Nanobody design against a DUF4262 domain-containing protein

The target is a DUF4262 domain-containing protein from Sphingomonadaceae.

Target sequence: MMHSDFENWLCDTVDTVGWAVLSVAPRTDSNDPEEWFSYSIGLTKTFGWPEFICFGLTTETRCHMINDAVEECRRKERAPEAGFRLSEVLNGYDTLLAEGSSIPDSYFGSAEWFARQSNIELPIKRLQLLWPDADGYFPDDNRCAEGVRLEQTPLEKA

Starting nanobody, numbered sequentially rather than by an antibody scheme: QVQLVESGGGLVQPGGSLRLSCAASGFTFSDYNFSWVRQAPGEGFEWVSSINTGGSTNDGDSAKGRFTTSRDDAKNTLYLQMSNLQPEDTGVYYCATYKMDGNVINILSWGQGTQVTVSS

Folding the sequences together gives this model.
Amino acid sequence: MMHSDFENWLCDTVDTVGWAVLSVAPRTDSNDPEEWFSYSIGLTKTFGWPEFICFGLTTETRCHMINDAVEECRRKERAPEAGFRLSEVLNGYDTLLAEGSSIPDSYFGSAEWFARQSNIELPIKRLQLLWPDADGYFPDDNRCAEGVRLEQTPLEKA
Amino acid sequence: QVQLVESGGGLVQPGGSLRLSCAASGFTFSDYNFSWVRQAPGEGFEWVSSINTGGSTNDGDSAKGRFTTSRDDAKNTLYLQMSNLQPEDTGVYYCATYKMDGNVINILSWGQGTQVTVSS
């Protein structure tokens, strides 16, 4: 069965690199950069790990952060889990993997497609890769700057 | 102000034809790749076709032999000519602009969609 150019690229990338990163912009009627997100595809197949999702910042930064987070976990030989702090992802700051089970499945469309092709059980296991405010507070802390917290809140919670 | 606006959808009988358009503004159209993506009711997104900056196309299984993707860089417009439409082609059709780099794919912008309904 023939697959789309994207689907072929995705499968080839996971086979050769180990995972892919998909970045999604808001629809044009939004144009709000804070509504942009990126997520990994293939971590479960390659390592048995949850997928990572990241919100906010620039697309380039989110993609680097996800790739660097995966590489840090690989180098340290530690399966990622909620609460895991990563010191090699963002210059000058720690980042934090947090529980992502409450994030709607609708964010993970291509990862769900890939999981079906790979016979991986749904729903996709996932962690949110959090970044802190300038003072080092993460979104789960009341001291975290409101803008930083809001940039990392999924828009489709209901 | 990147904008992509789809149009040309509507109600058509099985076997019919439609031409979808995607009007783009706010960026240099000729520098970007484009794809058509659709979503049927209650289903996920399905890639339909893509076209690169050189005009070369790749078509998904659903599009081969029936749909033709083209671009008119002078008019900043992407087209999808659909023929021999069937009820399973019903859905909302979106255009998207994208780039791939290394292990990353960026969907940089996409439109609001246009409804295609194939029904007797």
């Amino acid at each position: 069965m023939m697959h789309s150019d994207f689907e072929n690229w995705l499968c080839d990338t996971v086979d050769t690199v180990g995972w892919a990163v998909l970045s999604v912009a808001p629809r044009t009627d939004s144009n709000d950069p804070e509504e942009w997100f990126s997520y990994s595809i293939g971590l479960t197949k390659t390592f048995g790990w949850p997928e990572f999702i990241c919100f906010g910042l620039t697309t380039e930064t989110r993609c680097h952060m996800i790739n660097d987070a995966v590489e840090e976990c690989r180098r340290k030989e530690r399966a990622p889990e909620a609460g895991f702090r990563l010191s090699e992802v963002l210059n000058g700051y720690d980042t934090l993997l947090a529980e992502g089970s409450s994030i709607p499945d609708s964010y993970f469309g291509s990862a769900e497609w890939f999981a079906r092709q790979s016979n991986i059980e749904l729903p996709i296991k996932r962690l949110q890769l959090l970044w802190p405010d300038a003072d080092g507070y993460f979104p789960d802390d009341n001291r975290c700057a409101e803008g930083v917290r809001l940039e990392q809140t999924p828009l489709e919670k209901a | 102000q990147v904008q992509l606006v789809e149009s040309g959808g509507g109600l058509v009988q099985p076997g019919g034809s439609l031409r979808l358009s995607c009007a783009a503004s706010g960026f240099t159209f000729s520098d970007y790749n484009f794809s058509w993506v659709r979503q049927a009711p209650g289903e996920g997104f399905e890639w339909v076709s893509s076209i690169n900056t050189g005009g070369s196309t790749n078509d998904g299984d659903s599009a081969k032999g029936r749909f033709t993707t083209s671009r008119d860089d002078a008019k900043n417009t992407l087209y999808l000519q659909m023929s021999n439409l069937q009820p399973e082609d019903t859905g909302v059709y979106y255009c998207a602009t994208y780039k791939m780099d290394g292990n990353v794919i960026n969907i940089l912008s996409w439109g609001q969609g246009t409804q295609v309904t194939v029904s007797s």

Every structure and change in binding described here comes from computation, not experiment.

Is a mutant carrying S50T, G102P and L108T an upgrade? The binder's Ser50, in CDR2, only grazes target Asp5, while Gly102 and Leu108, in CDR3, brush target Trp9 and Ala25.

Result: No, a large predicted downgrade, with no reliable bound structure. Proline may restrict a bend that CDR3 needs, though any of the edits could be responsible.

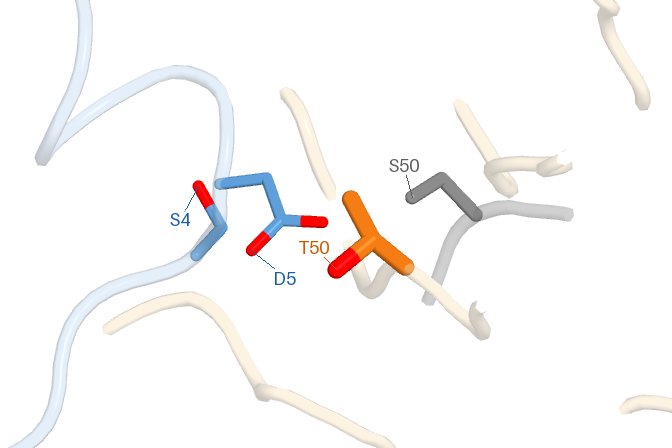
S50T near Ser4 and Asp5, with the old side chain gray, the new one orange and target residues blue. Only one of the repeated predictions is pictured each time, with dashes for its possible hydrogen bonds; a bond that most other predictions lack is treated as absent in the text.

Would you expect the CDR3 edits D101E and I105Y to loosen the binder's hold? Asp101 has no lasting contact. Ile105 packs against target Phe6, Trp9 and Leu22, and its backbone hydrogen-bonds to the target strand at Val21 and Ser23.

Result: No, the predicted hold is about the same, and the parent sequence stays. Glu101 also finds no steady partner, and Tyr105 repeats isoleucine's contacts, suggesting that this hydrophobic patch has room for a ring.

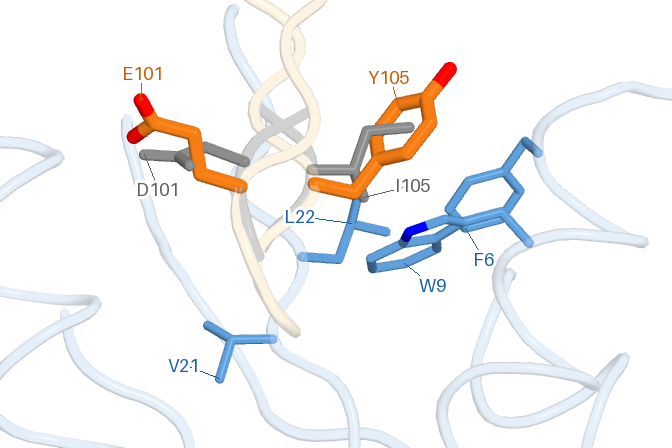
I105Y and D101E, with target Phe6, Trp9, Val21 and Leu22.

What do I105F and I107E do to affinity? Ile105 occupies that same patch, while Ile107, further along CDR3, rests on target Leu22 and pairs backbones with Ser23 and Ala25.

Result: They raise predicted affinity, and this mutant becomes the parent sequence. Phe105 keeps the old contacts and adds target His3. Glu107 keeps the Ser23 pairing, lies against Val24 and hydrogen-bonds through its side chain to the Ala25 backbone. Elsewhere, the binder's Ser50 bonds to Asp5 and its Tyr98 meets His3. Either edit could be helping.

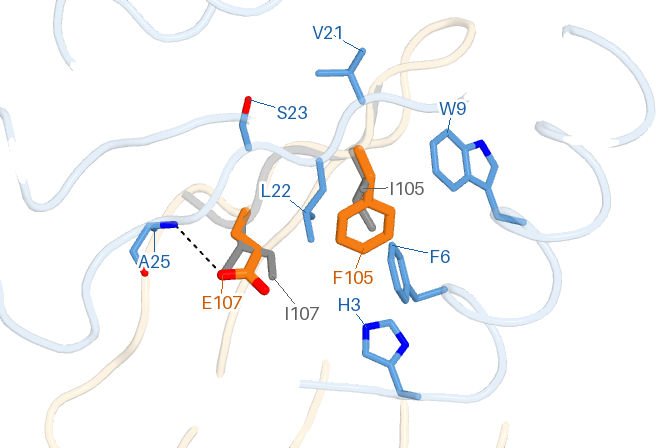
I105F and I107E, with target His3, Phe6, Trp9, Leu22, Ser23 and Ala25.

Could Y98R, M100F and F105L boost binding? In CDR3, Tyr98 touches target His3 and hydrogen-bonds to Asp5, Met100 leans on Trp9, and Phe105 contacts His3, Phe6, Trp9 and Leu22.

Result: No, predicted binding falls sharply, and no dependable complex emerges. Reshaping several hydrophobic contacts while introducing a charge may spoil the fit.

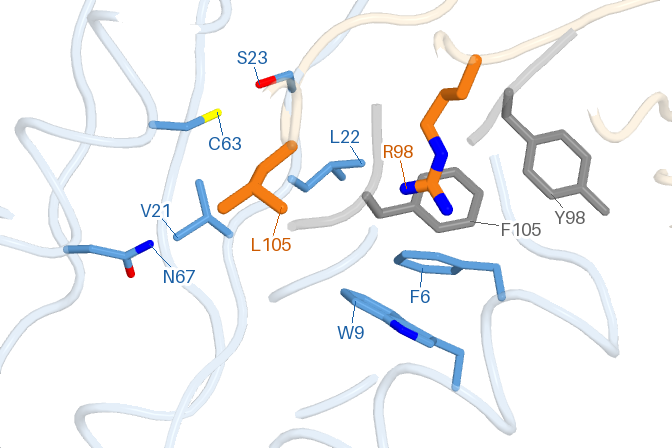
F105L and Y98R laid onto the parent's pose, near target Phe6, Trp9 and Leu22.

After F105Y and E107Y, does binding go down? Phe105 sits in the hydrophobic patch, and Glu107 runs along target Ser23, Val24 and Ala25.

Result: Yes, predicted binding goes down. The pose shifts, and Tyr107 only skims Ser23 and Ala25. Tyr105 loses His3 but keeps the other contacts. The binder's Asn58 gains packing on Asp5, while Phe45 leaves Arg27 and Tyr98 leaves His3. Since Tyr105 was tolerated earlier, the lost hydrogen bonds at 107 are the likelier cause.

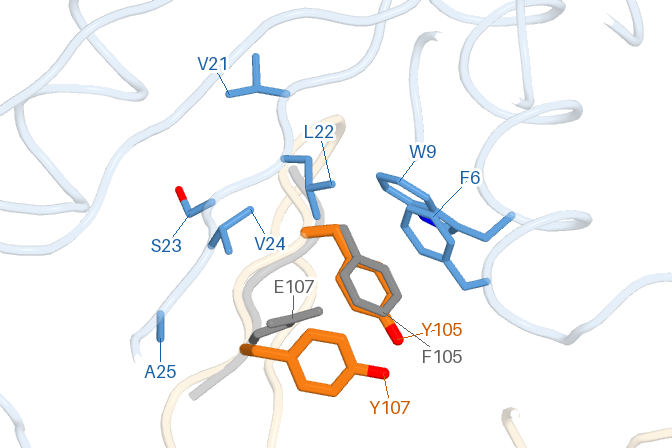
F105Y and E107Y, with target Phe6, Trp9 and Val21 through Ala25.

Does binding get worse or better with N106K and S109W? In CDR3, Asn106 makes only glancing contact with target Ser23 and Thr59, as does Ser109 with Ala25.

Result: Better, the prediction says, and both edits are carried forward. Lys106 lies against Thr59 and forms a salt bridge with Glu60 on a target helix. Trp109 has no steady contact in this model, so the long, positive lysine is the more plausible contributor.

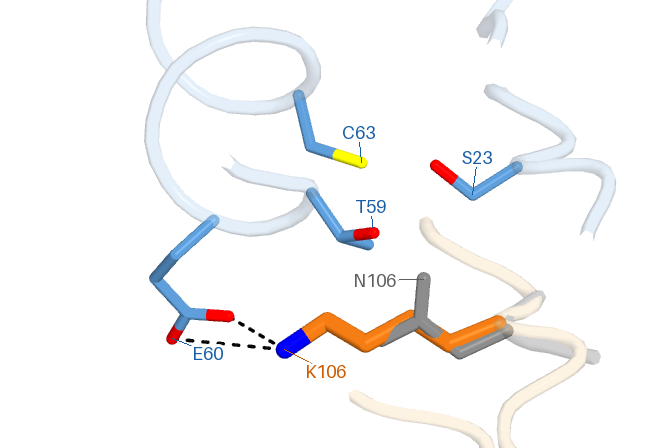
N106K, with target Ser23, Thr59, Glu60 and Cys63.

Is the combination N58S, Y98W and V104I an upgrade? Asn58, in CDR2, and Tyr98 both hydrogen-bond to target Asp5, while Val104, in CDR3, packs against Val21 and Cys63.

Result: Yes, a predicted upgrade, and it becomes the parent sequence. Ser58 preserves the Asp5 bond, Trp98 has no persistent partner, and Ile104 retains only Cys63. These contacts do not explain the gain.

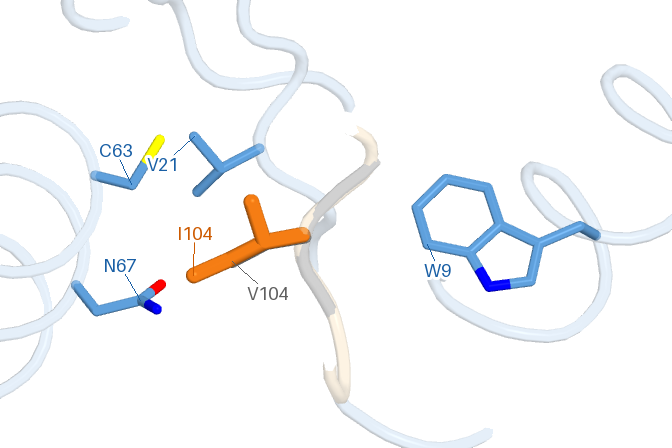
V104I, with target Trp9, Val21, Cys63 and Asn67.

Would you expect S50F and N103Y to loosen the hold? Ser50 now has no stable contact. Asn103, in CDR3, touches target Val17 and hydrogen-bonds to Asn67 and the backbones of Trp19 and Val21.

Result: Yes, the predicted hold loosens greatly, leaving no trustworthy pose. Asparagine's compact amide both donates and accepts hydrogen bonds, and a bulky tyrosine probably cannot reproduce that network. Phe50 may also interfere.

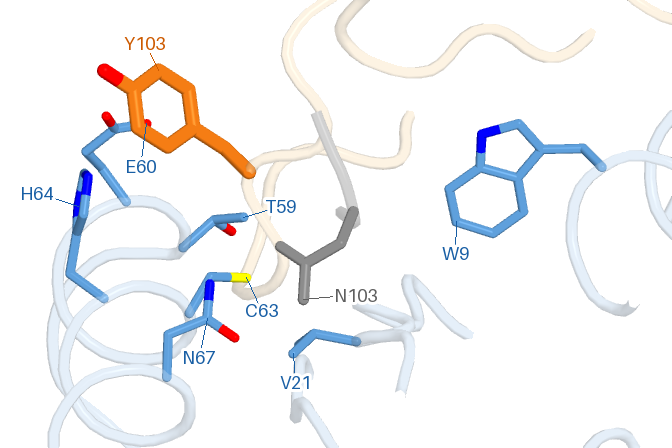
N103Y laid onto the parent's pose, near target Trp9, Val21, Cys63 and Asn67.

What do S58H, E107I and W109S do to affinity? Ser58 bonds to target Asp5, Glu107 bonds to Ser23 and Ala25 while packing against Val24 and Ala25, and Trp109 now rests on Trp36.

Result: They greatly reduce predicted affinity. His58 hardly reaches Asp5, and Ser109 just brushes Asn31 and Trp36. Ile107 keeps the Ser23 pairing and touches Trp36, but its side chain cannot hydrogen-bond. The binder's framework residues Tyr94 and Trp110 also lose their packing on target Arg27, so the cost is probably shared among several sites.

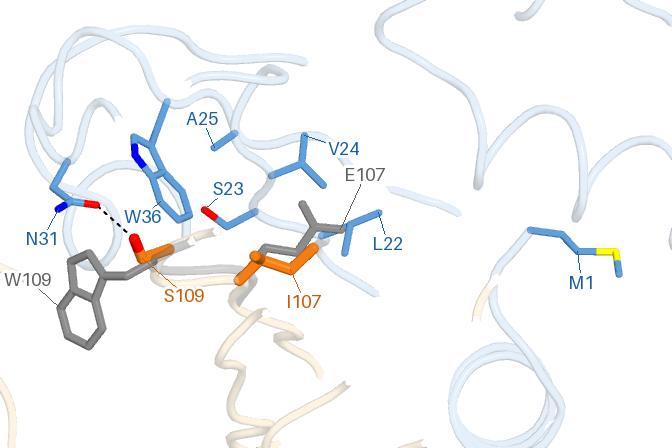
E107I and W109S, with target Ser23, Val24, Ala25, Asn31 and Trp36.

Could S58T and G102Y boost binding? Ser58 supplies a hydrogen bond to target Asp5, and Gly102 lies at the fringe of Trp9.

Result: No, binding is predicted to weaken. Thr58 keeps the bond and Tyr102 gains target Val17. The binder's Asp101 even escapes the like charge of Glu60, although Tyr94 loses Arg27. The contacts give no clear explanation, but glycine's flexibility may matter to the loop.

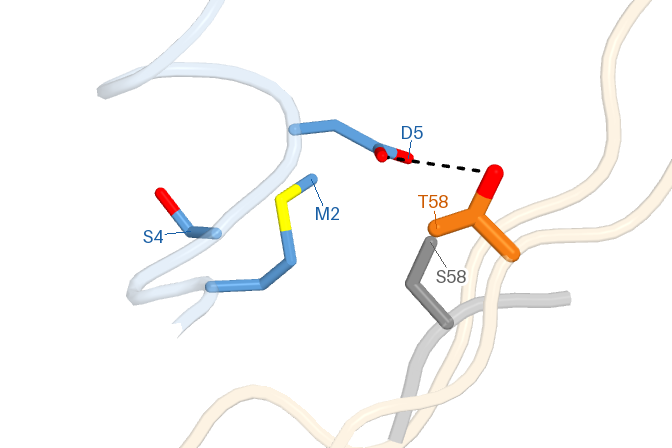
S58T, with target Met2, Ser4 and Asp5.

With S58H and E107T, does binding go down? Ser58 partners target Asp5, while Glu107 packs against Val24 and Ala25 and bonds to the backbone of Ser23 and Ala25.

Result: Yes, the modelled drop is large. His58 both bonds to and packs against Asp5 this time. Thr107 pairs backbones with Ser23 and Ala25 but lacks glutamate's packing and side-chain bond. Backbone pairing alone seems a poor substitute, though histidine is not ruled out as a cause.

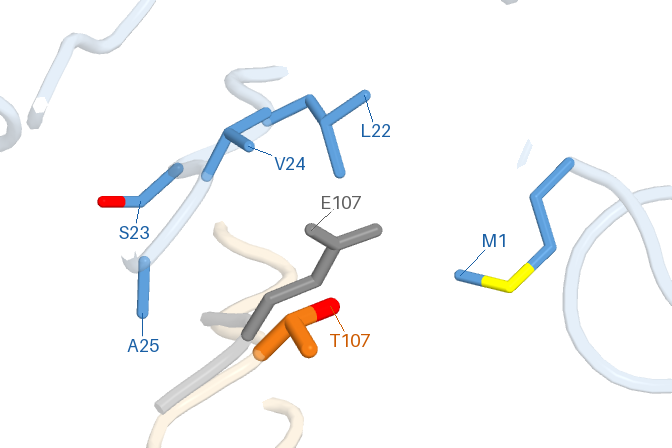
E107T, with target Leu22 through Ala25.

Does binding get worse or better with S58P, G102A and I104R? Ser58 bonds to target Asp5, Gly102 grazes Trp9, and Ile104 sits against Cys63.

Result: Far worse, by prediction, with no credible bound arrangement. Proline removes a hydroxyl, alanine limits backbone freedom, and arginine brings charge to a nonpolar contact. Any of these could be costly.

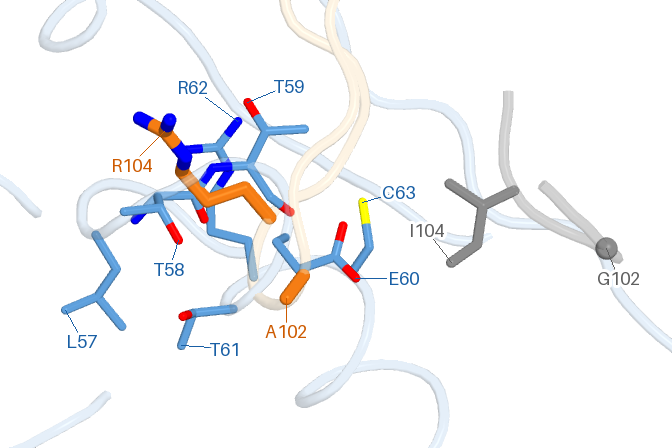
I104R and G102A laid onto the parent's pose, near target Leu57 through Cys63.

Is the pair I104L and E107D an upgrade? Ile104 contacts target Cys63, and Glu107 engages Ser23 through Ala25.

Result: No, a steep predicted downgrade. Leu104 touches both Val21 and Cys63, but Asp107 makes only faint contact with glutamate's former partners, and the binder's Tyr94 loses Arg27. Aspartate has the same charge and is one carbon shorter, which suggests that reach matters here.

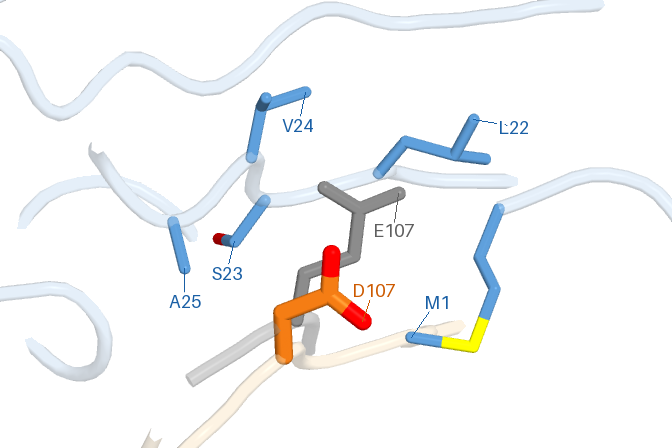
E107D, with target Leu22 through Ala25.

Would you expect L108W and W109S to loosen the hold? Leu108 lightly touches target Ala25 and Trp36, while Trp109 packs against Trp36.

Result: Yes, the predicted hold is much looser. Trp108 only skims Ala25. Ser109 bonds to the target's Pro26 backbone and touches Arg27, but the binder loses Phe45 packing on Arg27, the Ser58 bond to Asp5 and Glu107 packing on Val24. Tryptophan at 109 may help seat the wider interface, or tryptophan at 108 may disturb it.

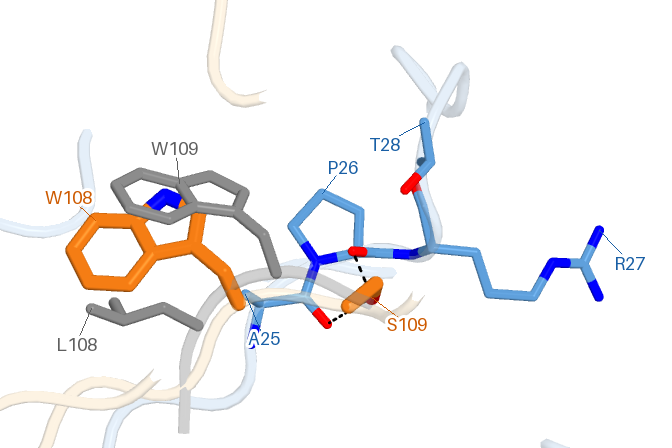
W109S and L108W, with the parent laid onto the mutant's pose, near target Ala25 through Thr28.

What do M100I and F105Y do to affinity? Met100 lies on target Trp9, and Phe105 contacts Phe6, Trp9 and Leu22 while pairing backbones with Val21 and Ser23.

Result: They raise predicted affinity, and both are kept. Ile100 and Tyr105 have the same partners as before, so the contacts leave the gain unexplained. The stiffer, branched isoleucine may fit Trp9 more snugly, but the two edits are not tested apart.

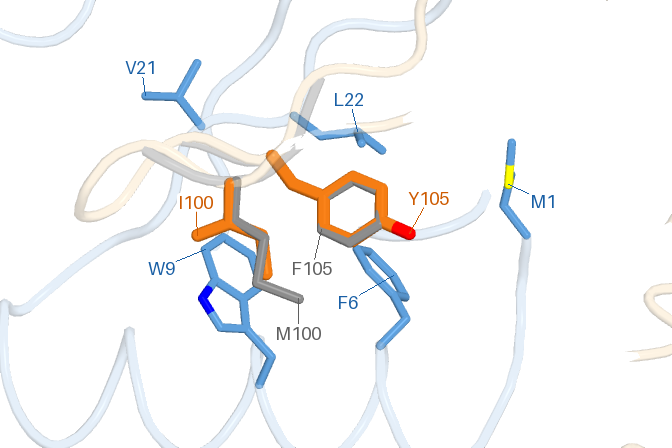
F105Y and M100I, with target Phe6, Trp9, Val21 and Leu22.

This mutant is the best overall, with a confidently modelled interface and far better predicted binding than the start. It carries N58S, Y98W, M100I, V104I, I105Y, N106K, I107E and S109W.

Final sequence: QVQLVESGGGLVQPGGSLRLSCAASGFTFSDYNFSWVRQAPGEGFEWVSSINTGGSTSDGDSAKGRFTTSRDDAKNTLYLQMSNLQPEDTGVYYCATWKIDGNIYKELWWGQGTQVTVSS

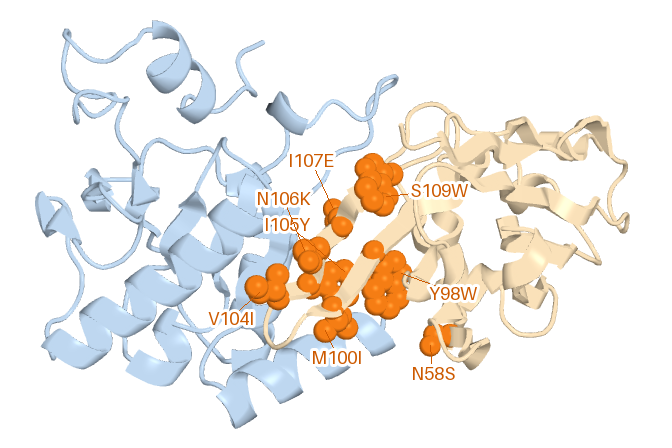
The final complex, with the target pale blue, the binder pale orange and side chains changed from the start as orange spheres.

The predictions favor a CDR3 that pairs its backbone with the target strand at Val21 and Ser23, through binder positions 103, 105 and 107. Around this pairing, they favor an aromatic ring at 105 against Phe6, Trp9 and Leu22, and branched hydrophobic side chains at 100 and 104 against Trp9 and Cys63. The preferred polar residues are asparagine at 103 for Trp19 and Asn67, lysine at 106 for Glu60, glutamate at 107 for the Ala25 backbone, and serine at 58 for Asp5. At the edge, Trp109 covers target Asn31 and Trp36, while the binder's Phe45, Tyr94 and Trp110 meet Arg27.

The predictions argue against replacing Gly102 or Glu107, adding bulk at 103 or charge at 104, and shrinking Trp109 to serine. Because every mutant combines edits, these are leanings rather than isolated effects. A new contact alone is not enough, since several mutants gain one and are still predicted to bind less well.